User: The target is a DUF1573 domain-containing protein from Peterkaempfera.

Target sequence: MQGRGNAVKDVELSGVPEDTAHGHPAATVKITNHTDRSASYAVQVDFEDSSGKTVETTVTALRNLGPGQTATLLTFGEKPAAAPTTPKIAKAQRD

Starting minibinder sequence: SEAEELLIRAIIYANKGGFEKAFKVVKEIREKFPDAYSKEELDQLEDNFEFAREIYEEMKAEQ

Predicted starting complex, target first:
Amino acid sequence: MQGRGNAVKDVELSGVPEDTAHGHPAATVKITNHTDRSASYAVQVDFEDSSGKTVETTVTALRNLGPGQTATLLTFGEKPAAAPTTPKIAKAQRD
Amino acid sequence: SEAEELLIRAIIYANKGGFEKAFKVVKEIREKFPDAYSKEELDQLEDNFEFAREIYEEMKAEQ
Repeated sequence: MQGRGNAVKDVELSGVPEDTAHGHPAATVKITNHTDRSASYAVQVDFEDSSGKTVETTVTALRNLGPGQTATLLTFGEKPAAAPTTPKIAKAQRD
Repeated sequence: SEAEELLIRAIIYANKGGFEKAFKVVKEIREKFPDAYSKEELDQLEDNFEFAREIYEEMKAEQ
């Protein structure tokens, strides 16, 4: 979408408990709207293996997050990993 | 729980652009596990999926 700004500083990734993730690569995506206007967000989270290679790419989106508000979203990879993966913010955009 | 496994499946479908399948899974959650998640939580999840679909279609139109 044209006009979107880089929003990486608004986004924090954290882990998901294994019991909740059911063996999937998983990340909690915490989005905080630091602006004084409602904003919509799109966040690409890549899961990387231990060598830094992207195993899976996911995109999560949230419409109309209010000013100063925080939302928490979950993203999951499809393949259960034989070894741990690391979620990484590949791209984050705010309108 | 079965409801959690369905939720994960819906999110995985949406993350890969399979939005129609994601909506069907959310419908299954509403029907089979009406007490597992609030209406508001599932409505918000579906709105997130709709917005993701709009973004996905916009990106494809630019190719």

All structures and outcomes here come from prediction, not measurement. How does a binder mutant with F51Y and I55Q fare?

Reply: The predicted effect is positive. Tyr51 keeps an aromatic ring against the target's Ser40, Ala61 and Arg63, trades Leu62 for Tyr41, and adds a hydrogen bond to Asp95. Where Ile55 only grazes the target, Gln55 hydrogen-bonds to its Arg4 and rests on Ala42. The binder's Asn15 also gains bonds to target Val59, though its helix loses some other contacts. The new polar groups plausibly suit this partly charged patch, but their contributions cannot be separated. Both changes enter the parent sequence, the best design so far.

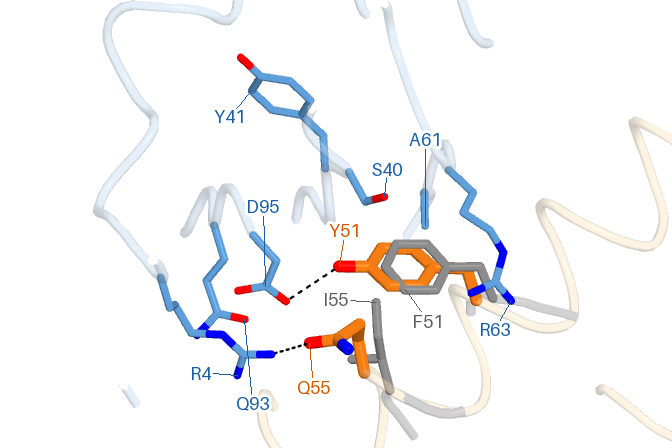
F51Y and I55Q near target Arg4, Tyr41, Arg63 and Asp95, with old side chains gray, new ones orange and target residues blue. Each close-up shows one of several predicted models, with close polar atoms joined by dashes; the text goes by what most predictions agree on, which may be fewer bonds.

User: What about I11M with Y56N?

Reply: This mutant is disfavored by the calculation, so the parent sequence stays. Met11 lies against target Phe76 as isoleucine does, but Asn56 scarcely reaches target Val59, which Tyr56 covers. The binder's Met59 also loses contact with target Val43 and Gln44. Removing the large ring may loosen this patch, although I11M could contribute too.

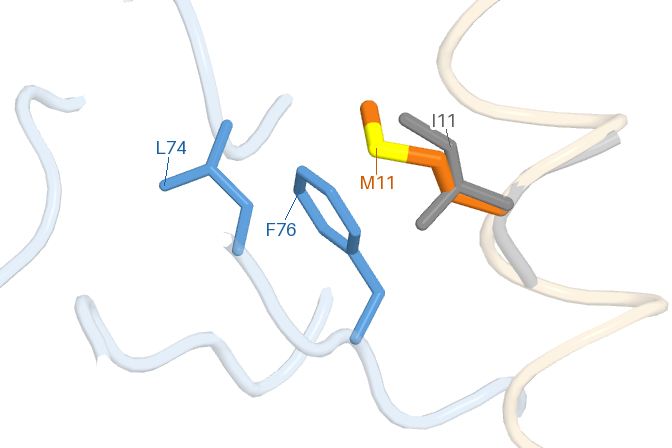
I11M beside target Leu74 and Phe76.

User: What does N15D do?

Reply: Its predicted effect is negative, and Asn15 is retained. Asp15 preserves the contacts with target Thr58, Thr75 and Phe76, as well as the backbone-to-backbone bond with Val59. What disappears is the side chain's hydrogen bond to the Val59 backbone. Asparagine's amide can donate a hydrogen bond while aspartate's carboxylate cannot, so the likely costs are a missing donor and a charge placed against the target's strands.

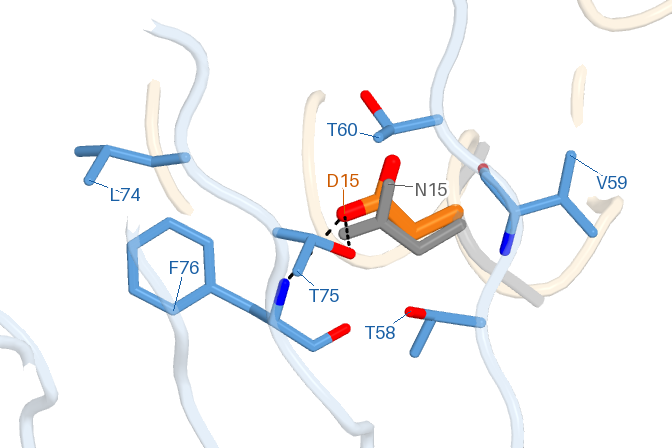
N15D among target Thr58, Val59, Thr75 and Phe76.

User: And M59Q?

Reply: The calculation disfavors it. The binder's Met59 spreads over target Ala42, Val43, Gln44, Val59 and Lys91, whereas Gln59 merely brushes Lys91. Binder Tyr56 also loses target Val59, and binder Glu62 loses its salt bridge to Lys91. Glutamine is similar in length, which suggests that the site prefers methionine's nonpolar character. Met59 stays.

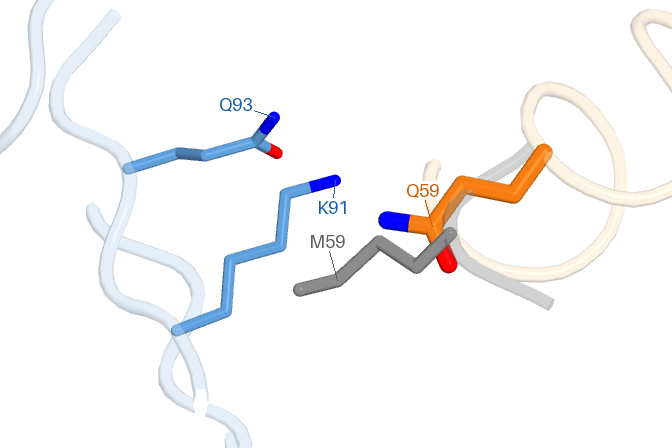
M59Q near target Lys91 and Gln93, with the old binder laid onto the new pose.

User: How do E41F and K60M compare with the parent sequence?

Reply: They are favored by the calculation, and both carry forward. Binder position 41 has no stable target contact with either side chain. Lys60 has none either, but Met60 settles against target Thr57. That added packing is the more visible explanation, though this mutant does not isolate it.

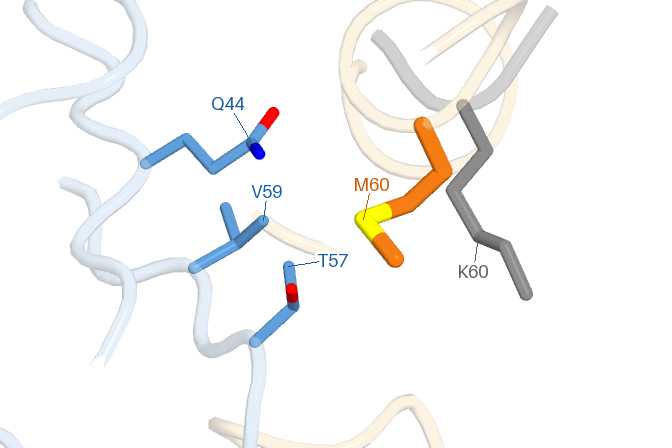
K60M with target Gln44, Thr57 and Val59.

User: What happens with E4P?

Reply: The predicted effect is positive, and Pro4 joins the parent sequence. Glu4 only skims target His22, and proline makes no lasting contact, so the contacts do not explain the gain. Proline is often tolerated in the first turn of a helix, which may be why it fits here.

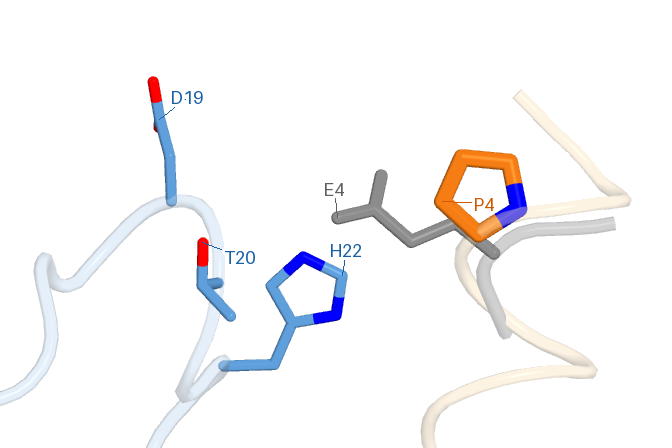
E4P near target Asp19, Thr20 and His22.

User: How about E5D together with I8A?

Reply: Here the predicted effect is negative, and neither change is kept. Neither Glu5 nor Asp5 engages the target steadily. Ile8, also on the first helix, leans on target Phe76, and alanine loses that contact. Binder Ile12 parts from target His24, and binder Gln55 loses its bond to target Arg4. Reduced hydrophobic coverage of Phe76 is a reasonable explanation.

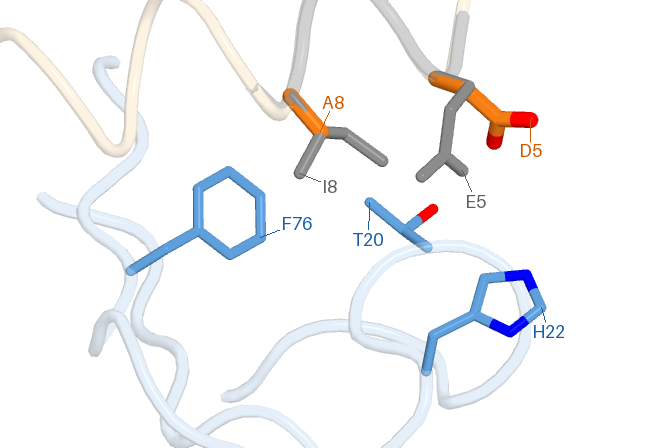
E5D and I8A with target Thr20, His22 and Phe76.

User: What is the result for M59F and M60F?

Reply: The pair is strongly disfavored by the calculation, so both methionines remain. Phe59 keeps the target neighbors of Met59 and adds Val59, while Phe60 touches target Val59 as well as Thr57. These contacts alone do not account for the drop. Adjacent rigid rings may fit the strand surface less comfortably than flexible methionines, even while touching more of it.

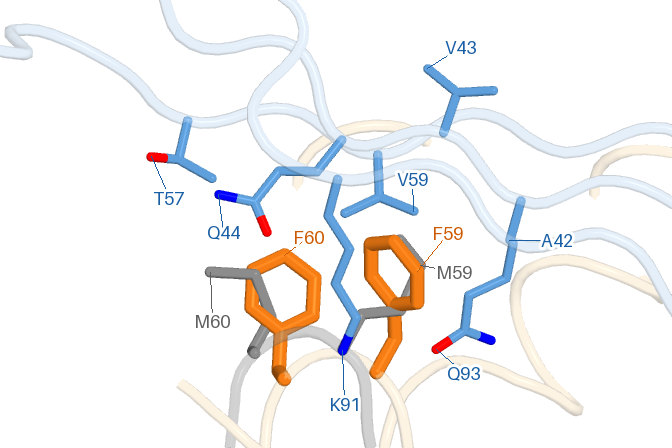
M59F and M60F with target Ala42, Gln44, Thr57, Val59 and Lys91.

User: And E50R with Q63N?

Reply: The prediction is essentially unchanged, and the parent sequence stands. Binder position 50 has only marginal contact with target Arg63, whether acidic or basic. At the binder's C-terminus, Asn63 loses the hydrogen bond that Gln63 makes to target Gln44, suggesting that this bond matters little.

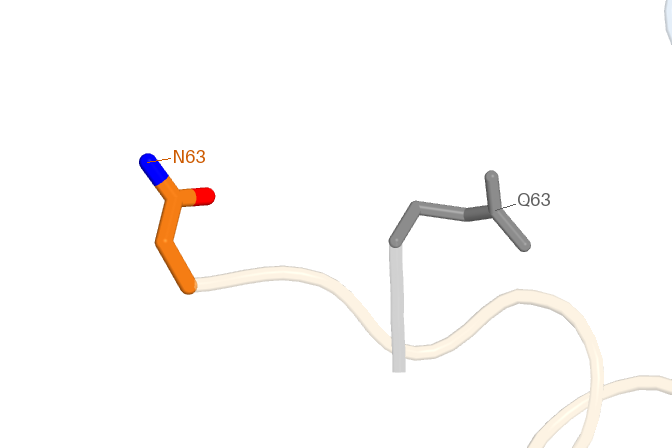
Q63N with the old binder laid onto the new pose and no target residue close enough to draw.

User: What do E50S and E58V do?

Reply: Their predicted effect is neutral, so neither is adopted. Ser50, like glutamate, hardly meets target Arg63. Val58 gives up the salt bridge between Glu58 and target Arg4 with no evident net cost. Salt bridges open to water often contribute little, which may apply here.

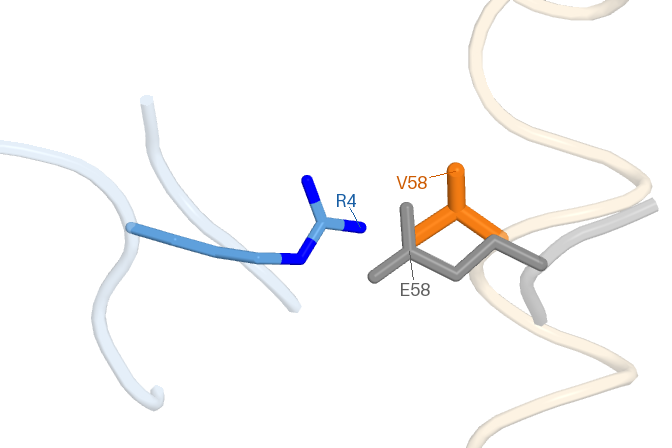
E58V beside target Arg4.

User: How does the mutant with Y51L and E62Q fare?

Reply: The predicted effect is strongly negative, and it is dropped. Leu51 touches target Ala61, Leu62 and Arg63 but lacks tyrosine's contacts with Ser40 and Tyr41 and its hydrogen bond to Asp95. Gln62 replaces a salt bridge to target Lys91 with hydrogen bonds to Lys91 and Gln93. Losing tyrosine's reach and hydroxyl seems the likelier cause, but the lost charge may also matter.

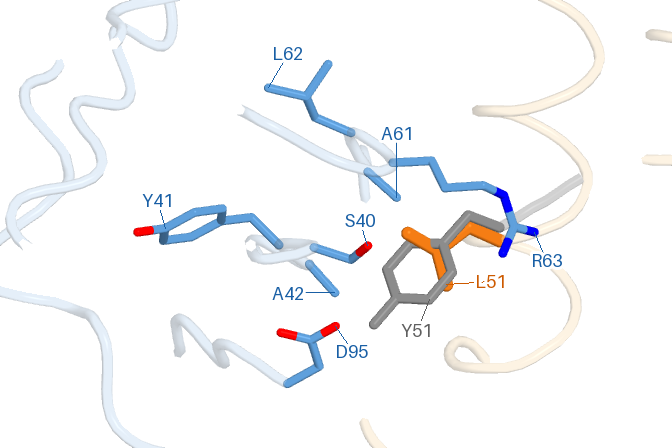
Y51L among target Ser40, Tyr41, Ala61, Arg63 and Asp95.

User: What about Y51D with E62R?

Reply: The calculation strongly disfavors this mutant, leaving the parent sequence in place. It cannot be positioned reliably on the target, so its contacts are unknown. Judging from the parent's structure, Asp51 would remove the ring and put negative charge near target Asp95, while Arg62 would face the positive Lys91 that Glu62 pairs with. Either mismatch could contribute.

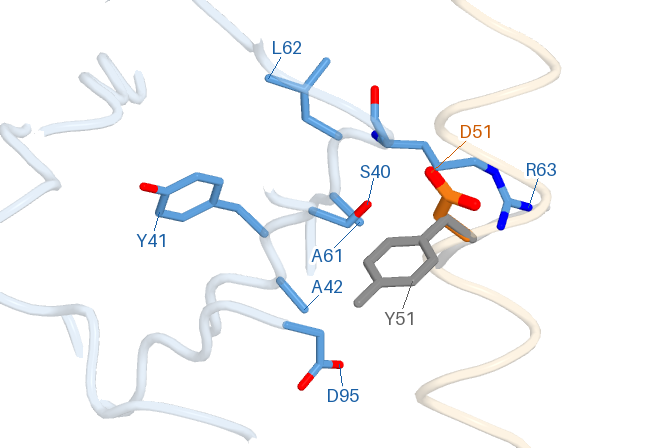
Y51D laid onto the earlier design's pose, near target Ser40, Tyr41, Arg63 and Asp95.

User: What comes of E50L and M60Q?

Reply: A large negative effect is predicted, and neither change carries forward. Leu50 remains at the fringe of target Arg63, and Gln60 still meets target Thr57, so the contacts offer no clear explanation. Since other replacements at binder position 50 appear in neutral mutants, a preference for methionine at 60 is plausible but unproven.

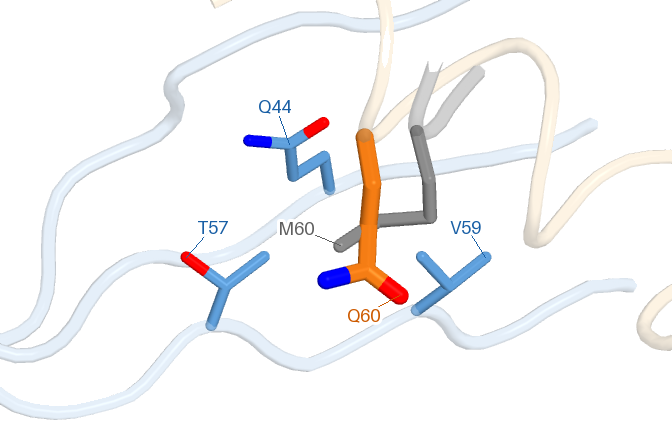
M60Q with target Gln44, Thr57 and Val59.

User: And E5L with G18R?

Reply: This pair is favored by the calculation and enters the parent sequence. Neither Glu5 nor Gly18 has a steady target partner. Leu5 now rests against target His22, and Arg18, in the loop after the first helix, forms a salt bridge with target Glu78. A nonpolar side chain beside a ring and a positive charge beside an acid could each help.

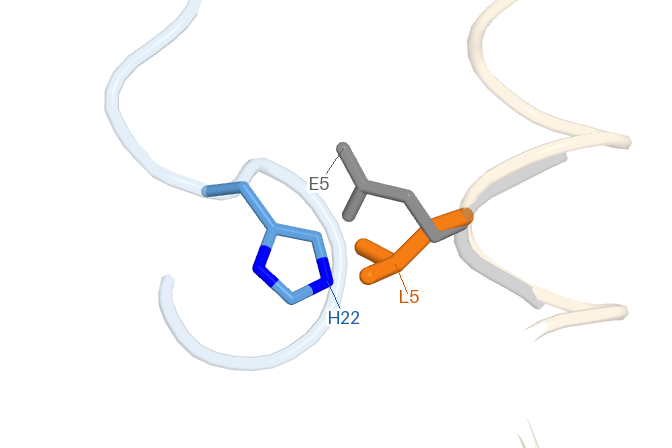
E5L beside target His22.

User: How do E62D and Q63N turn out?

Reply: The calculation shows no real preference, so the parent sequence is kept. Asp62 maintains the salt bridge to target Lys91 despite being shorter. Asn63 hydrogen-bonds to target Gln44, whereas Gln63 in this parent only grazes Lys91. Again, a bond from the binder's terminal residue seems to count for little.

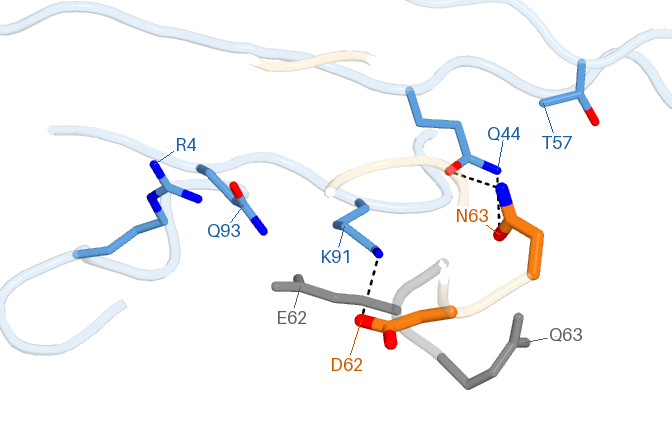
E62D and Q63N near target Gln44, Lys91 and Gln93.

User: What happens with K24A and M59F?

Reply: The predicted effect is negative, and both are set aside. Position 24, on the binder's second helix, has no stable target contact before or after. Phe59 covers the same target residues as Met59, but its backbone hydrogen bond to Lys91 is gone, and binder Met60 loses target Thr57. The ring may disturb the local fit, consistent with the earlier Phe59 mutant, though neither tests it alone.

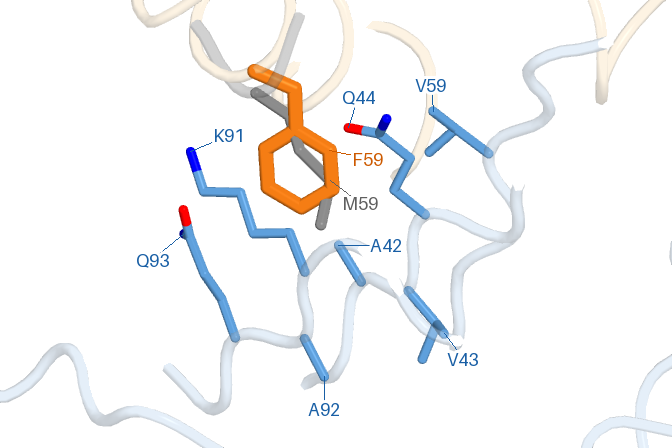
M59F among target Ala42, Val43, Gln44, Val59, Lys91 and Gln93.

User: Which design is best overall?

Reply: It is the one carrying E4P, E5L, G18R, E41F, F51Y, I55Q and K60M. The calculation strongly favors it over the start, and its interface is predicted with confidence.

Final sequence: SEAPLLLIRAIIYANKGRFEKAFKVVKEIREKFPDAYSKEFLDQLEDNFEYAREQYEEMMAEQ

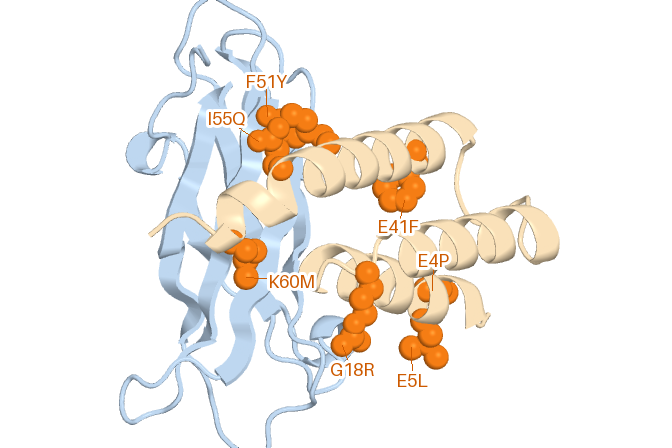
The whole final complex, with the target pale blue, the binder pale orange and side chains that differ from the start as orange spheres.

User: What does this target want from a binder?

Reply: The predictions favor two helices that combine nonpolar packing with well-placed hydrogen bonds. On the binder's first helix, Leu5, Ile8, Ile11 and Ile12 cover the target's His22, His24 and Phe76. Position 15 is best served by asparagine's neutral amide, which bonds to the target backbone, and positive Lys16 and Arg18 meet target Glu56 and Glu78. Proline is preferred to glutamate at 4 despite making no steady contact.

On the third helix, the predictions favor tyrosine at 51 to reach target Asp95, glutamine at 55 for target Arg4, a large ring at 56 over target Val59, and flexible methionines at 59 and 60. Either acidic residue at binder position 62 pairs with target Lys91. Many of these preferences are inferred from paired changes, as is the apparent tolerance at binder positions 50, 58 and 63.

The predictions argue against aspartate at 15, against shrinking the side chains at 8, 51 or 56, and against replacing the methionines at 59 and 60 with polar glutamine or rigid phenylalanine.